Client: The target is a bacterial acetyltransferase: MTFLHLRPGRGAVDQPDLVRIWRRAVDATHDFLAPADRDEIQAKLATDYLPAVTLTVAERAGAPVGFSGVAGDGLEMLFVDPDSRGSGVGTALLEQAITEQGVRRVEVNEQNPAATGFYLHRGFEIVGRSDTDADGRAYPLLRLRLRGSGPLA

The starting minibinder is: SLELILKWFKYILERGEPNLAVLLLQMIKDNVKDFDDDIDDVLELLDKLEEEADEFRKTIGDDPEDVEAYKKMKKIIEEARKITEKKRAAQ

Consultant: Every structure and every change in binding discussed here is a prediction, with no measurement behind it.

Client: What happens on changing the binder's tryptophan 8 to valine, in helix 1?

Consultant: It ranks lower than the start. Trp8 lies against the target's Pro113, Thr116, Leu120, Ile126 and Leu142, whereas the valine variant cannot be placed reliably. Valine is probably too short to cover this largely nonpolar patch. The start remains the template, the best design so far, on which each replacement is made.

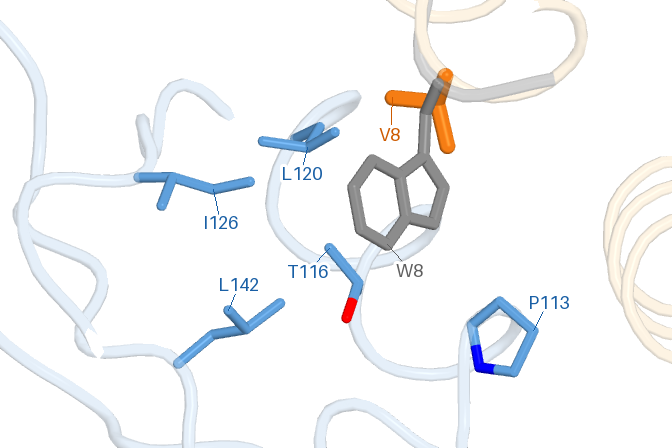
Tryptophan 8 to valine, overlaid on the earlier pose, with the old side chain gray, the new one orange, and target Pro113, Thr116, Leu120, Ile126 and Leu142 blue. Throughout, dashed lines are the polar contacts of just the one model drawn; the discussion ignores those that don't recur across predictions.

Client: And lysine 33 to threonine, in helix 2?

Consultant: That comes out behind, so lysine stays. Lys33 only grazes the target's Gly86, yet with threonine the binder's placement becomes uncertain. So faint a contact doesn't explain the result, though threonine generally suits helices less well.

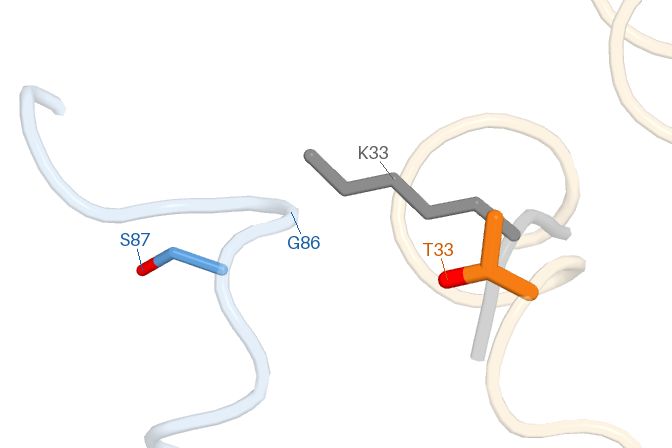
Lysine 33 to threonine, with target Gly86 and Ser87.

Client: How about tryptophan 8 to tyrosine?

Consultant: It is predicted to bind far better and becomes the template. Tyrosine meets the same target residues as tryptophan, while the binder's Leu23 gains contact with target Pro113 and its Ile12 loses it. A smaller aromatic ring may cover the patch while letting the helices settle more comfortably.

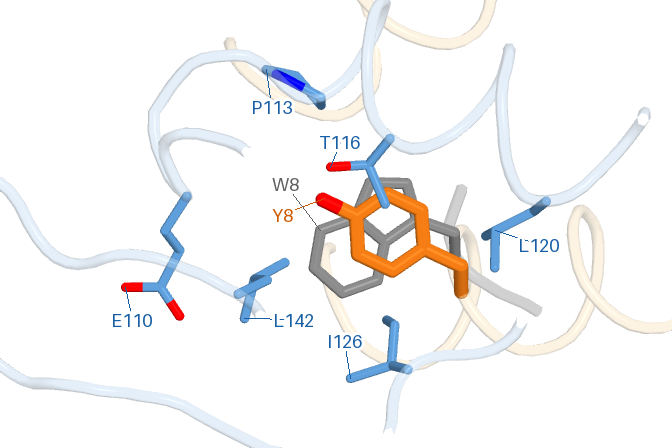
Tryptophan 8 to tyrosine, with target Pro113, Thr116, Leu120, Ile126 and Leu142.

Client: What does phenylalanine 35 to serine do, in the binder's loop?

Consultant: The calculation strongly disfavors it, and it is dropped. Phe35 rests against the target's His121; serine makes no lasting contact, and the binder sits differently. This suggests that the ring helps anchor the loop.

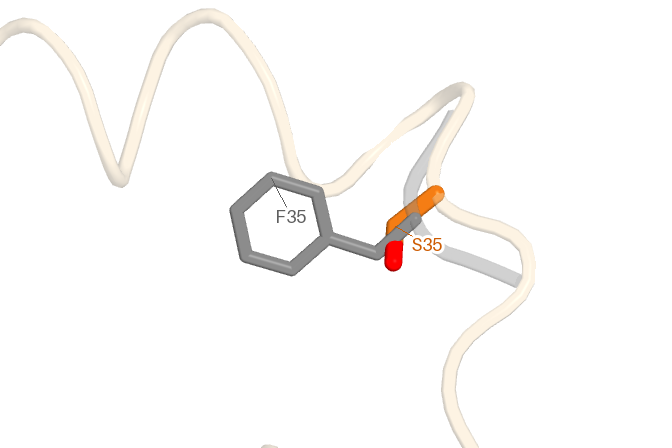
Phenylalanine 35 to serine, with the old binder overlaid on the new pose.

Client: And nearby in the loop, aspartate 37 to threonine?

Consultant: It ranks far lower, so aspartate stays. Asp37 hydrogen-bonds to the target's His121, and with threonine no dependable binding arrangement emerges. A neutral hydroxyl may be a poor substitute for a carboxylate as the histidine's partner.

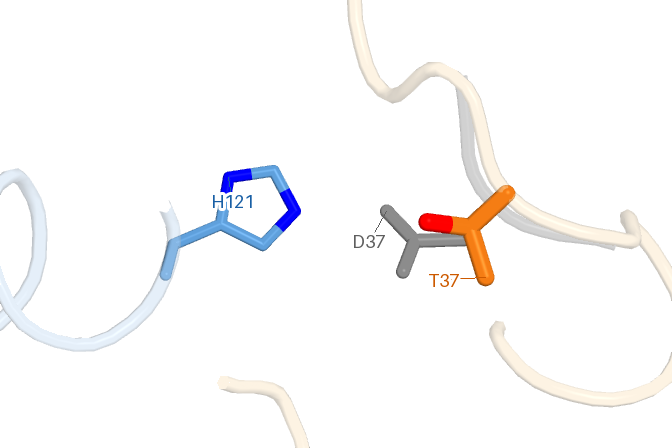
Aspartate 37 to threonine, overlaid on the earlier pose beside target His121.

Client: What about leucine 20 to isoleucine, in helix 2?

Consultant: This step comes out far behind and is set aside. In the template, Leu20 touches the target's Gln111 and Pro113; isoleucine keeps only Pro113. The side chains are equal in size, so shape is the likely cause: branching next to the backbone changes the reach and is less comfortable in a helix.

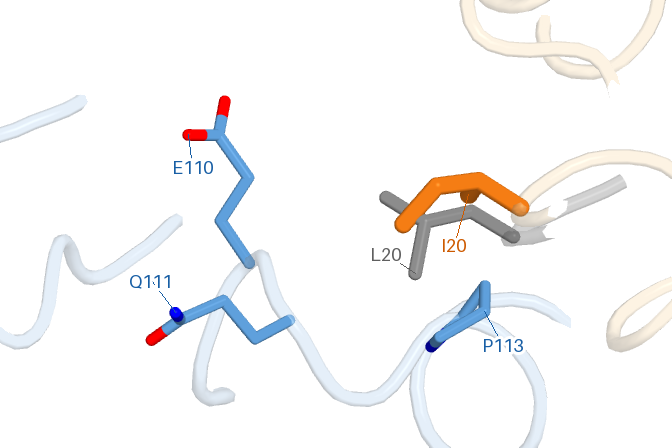
Leucine 20 to isoleucine, with target Glu110, Gln111 and Pro113.

Client: How does phenylalanine 35 to tryptophan fare?

Consultant: It ranks higher and is carried forward with Tyr8. Tryptophan keeps the contact with target His121, and the binder's Asp37 now nestles against that histidine as well as hydrogen-bonding to it. The broader ring plausibly seats the loop more snugly.

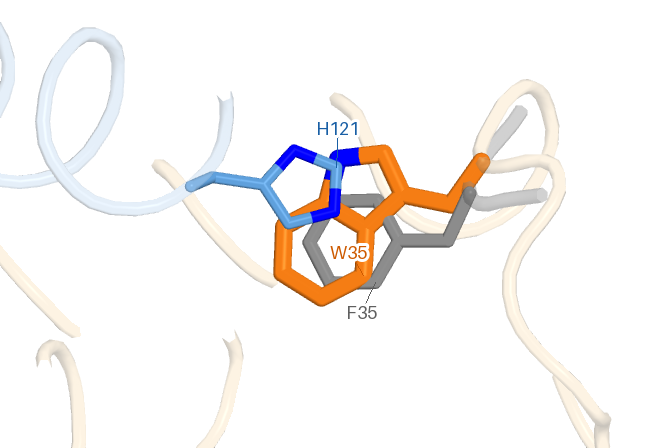
Phenylalanine 35 to tryptophan, beside target His121.

Client: On that template, what about aspartate 37 to serine?

Consultant: Predicted binding is far worse, so the template stands. Aspartate's hydrogen bond and close fit with target His121 are gone, serine finds no stable partner, and the binder shifts. Serine may be too short, or lack the charge, to hold the loop there.

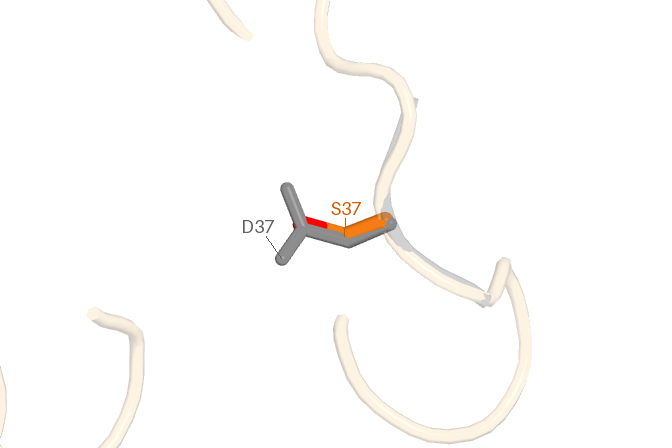
Aspartate 37 to serine, with the old binder overlaid on the new pose.

Client: And methionine 27 to tryptophan, in helix 2?

Consultant: It comes out ahead in the prediction and joins the template. Just before this step, Met27 touches the target's Ala114 and Gly117; tryptophan keeps those and reaches Phe118 and His121. Alanine and glycine leave a low spot on the target helix, which probably suits a broad, flat ring. The binder's Ser1 also gains a hydrogen bond to target Arg147.

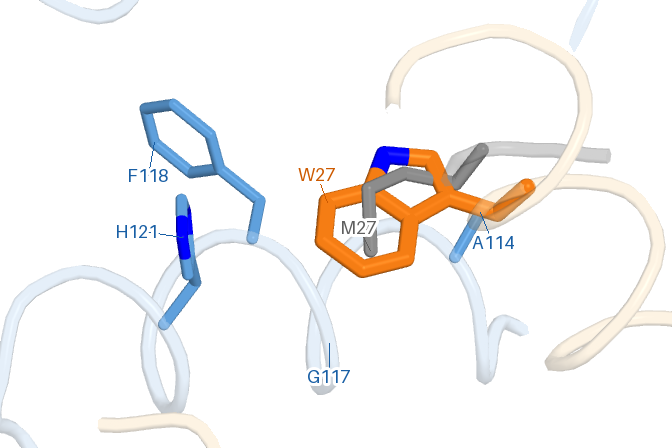
Methionine 27 to tryptophan, with target Ala114, Gly117, Phe118 and His121.

Client: What comes of isoleucine 5 to histidine, in helix 1?

Consultant: It falls far behind, and isoleucine is kept. Ile5 leans on target His121. Histidine does too, adding a hydrogen bond to it and a contact with target Gly117. Elsewhere, binder Tyr11 gains a hydrogen bond to target Glu110, while binder Leu24 leaves target Pro113. Burying a polar ring may cost more than the new bonds repay, so extra contacts need not mean a better design.

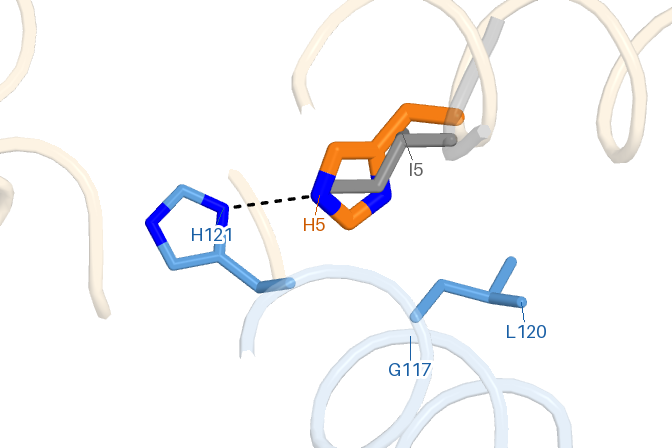
Isoleucine 5 to histidine, with target Gly117, Leu120 and His121.

Client: And its neighbor, leucine 4 to glutamate?

Consultant: The ranking is about level, so leucine stays. Leu4 touches the target's Leu120, Glu125 and Arg147. Glutamate keeps Leu120 and Glu125 but brings its negative charge close to the latter's, and binder Ser1 loses its bond to Arg147. These apparent drawbacks hardly register, perhaps because water can reach this spot.

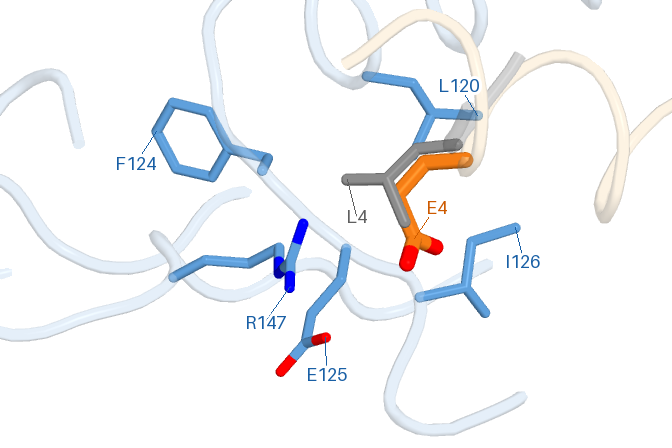
Leucine 4 to glutamate, with target Leu120, Phe124, Glu125, Ile126 and Arg147.

Client: What about glutamate 3 to aspartate, also in helix 1?

Consultant: Predicted binding is essentially unchanged, and the template keeps glutamate. Both acids form a salt bridge with the target's Arg147, whose flexible side chain can presumably accommodate either length.

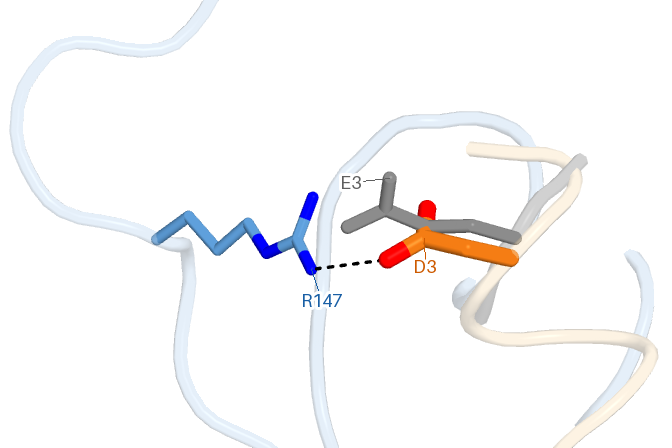
Glutamate 3 to aspartate, beside target Arg147.

Client: How does tyrosine 8 to phenylalanine compare?

Consultant: It ranks about the same, and tyrosine stays. Phenylalanine covers the same target patch, from Pro113 to Leu142. Binder Tyr11 gains a hydrogen bond to target Glu110, while binder Ser1 loses its own to target Arg147. The ring appears to matter here, with the hydroxyl dispensable.

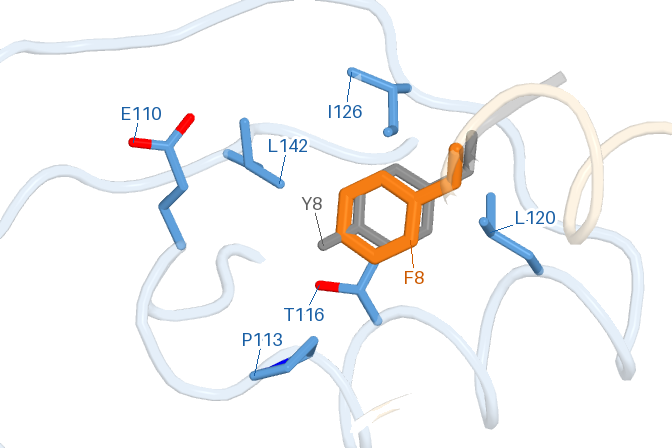
Tyrosine 8 to phenylalanine, with target Pro113, Thr116, Leu120, Ile126 and Leu142.

Client: What does aspartate 37 to threonine do with Trp27 and Trp35 in the binder?

Consultant: It is again strongly disfavored and is not kept. This time threonine does hydrogen-bond to target His121, but lacks aspartate's close fit against it. A hydrogen bond alone seems insufficient; the carboxylate's charge or shape probably counts.

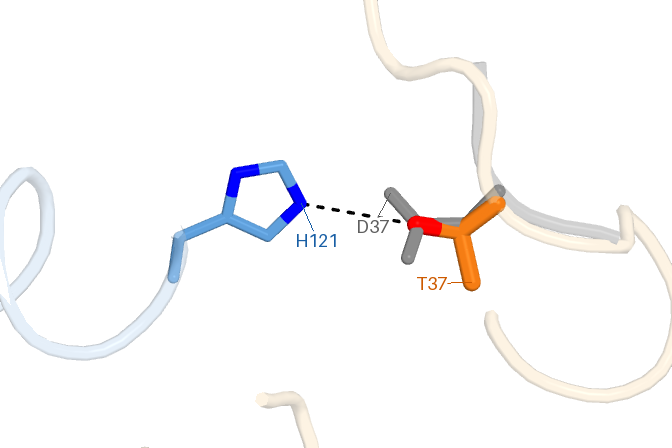
Aspartate 37 to threonine, beside target His121.

Client: And tryptophan 35 to valine?

Consultant: That replacement is predicted to bind far worse, so tryptophan remains. Trp35 lies against target His121, whereas the valine variant has no trustworthy position on the target. Together with the serine result, this suggests that the loop needs a large ring, and that merely being nonpolar is not enough.

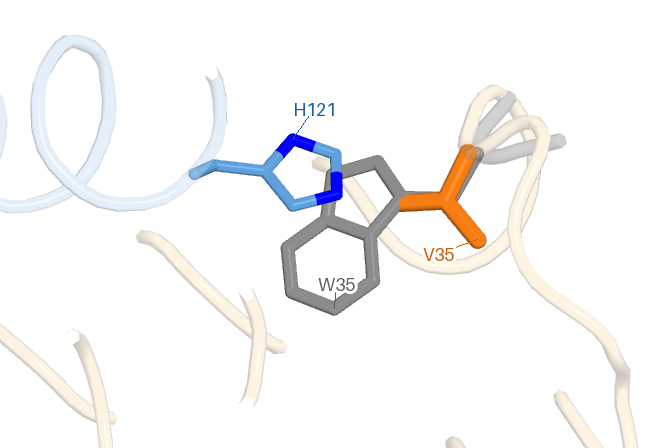
Tryptophan 35 to valine, overlaid on the earlier pose beside target His121.

Client: What about leucine 4 to aspartate?

Consultant: It comes out roughly even, leaving the template as it is. Aspartate keeps leucine's contact with target Leu120, gives up Glu125 and forms a salt bridge with Arg147. Meanwhile, binder Ser1 loses its hydrogen bonds to target Arg147 and the backbone of His121. The gains and losses may cancel, or the position may simply be tolerant.

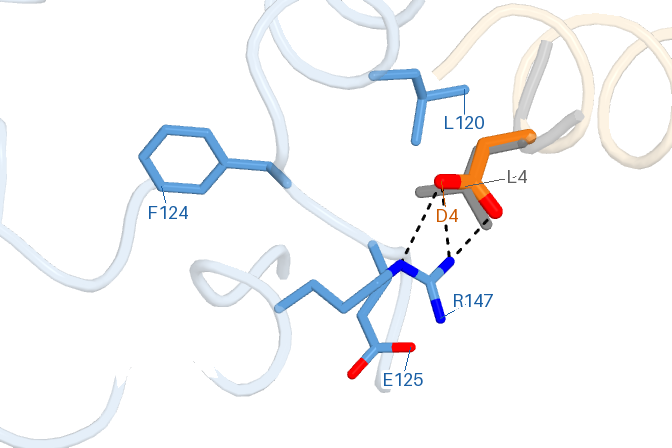
Leucine 4 to aspartate, with target Leu120, Phe124, Glu125 and Arg147.

Client: Which design ranks highest overall?

Consultant: The one combining tryptophan 8 to tyrosine, phenylalanine 35 to tryptophan and methionine 27 to tryptophan. It is predicted to bind far better than the start, with a confidently modelled interface. Its sequence is: SLELILKYFKYILERGEPNLAVLLLQWIKDNVKDWDDDIDDVLELLDKLEEEADEFRKTIGDDPEDVEAYKKMKKIIEEARKITEKKRAAQ

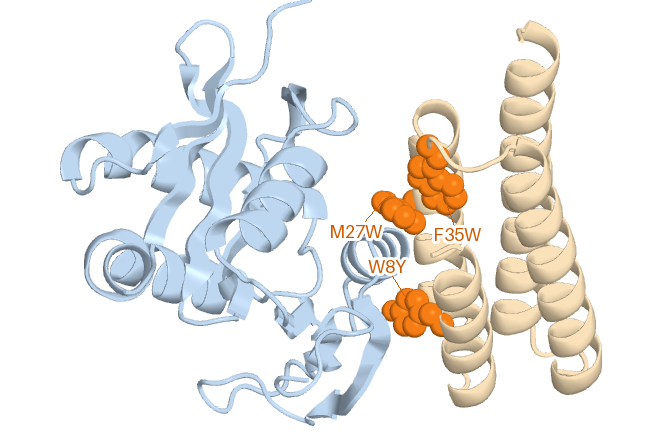
The final complex, with the target pale blue, the binder pale orange, and side chains that differ from the start as orange spheres.

Client: So what does this target want from a binder?

Consultant: The predictions favor well-fitted rings and nonpolar side chains along the target helix from Pro113 to His121. Binder position 8 does best with tyrosine or phenylalanine, reaching across to target Ile126 and Leu142. Position 27 favors tryptophan over target Ala114 and Gly117, and position 20 favors leucine beside target Gln111 and Pro113.

Around target His121, the preferred binder residues are isoleucine at 5, aspartate at 37 and an aromatic at 35, with tryptophan ahead of phenylalanine. Near target Arg147 there is more freedom: position 3 accepts either acid, and position 4 accepts leucine or either acid.

The calculation disfavors valine at 8, small side chains at 35, serine or threonine at 37, histidine at 5 and isoleucine at 20. It also disfavors threonine at 33, even though the lysine there scarcely meets the target.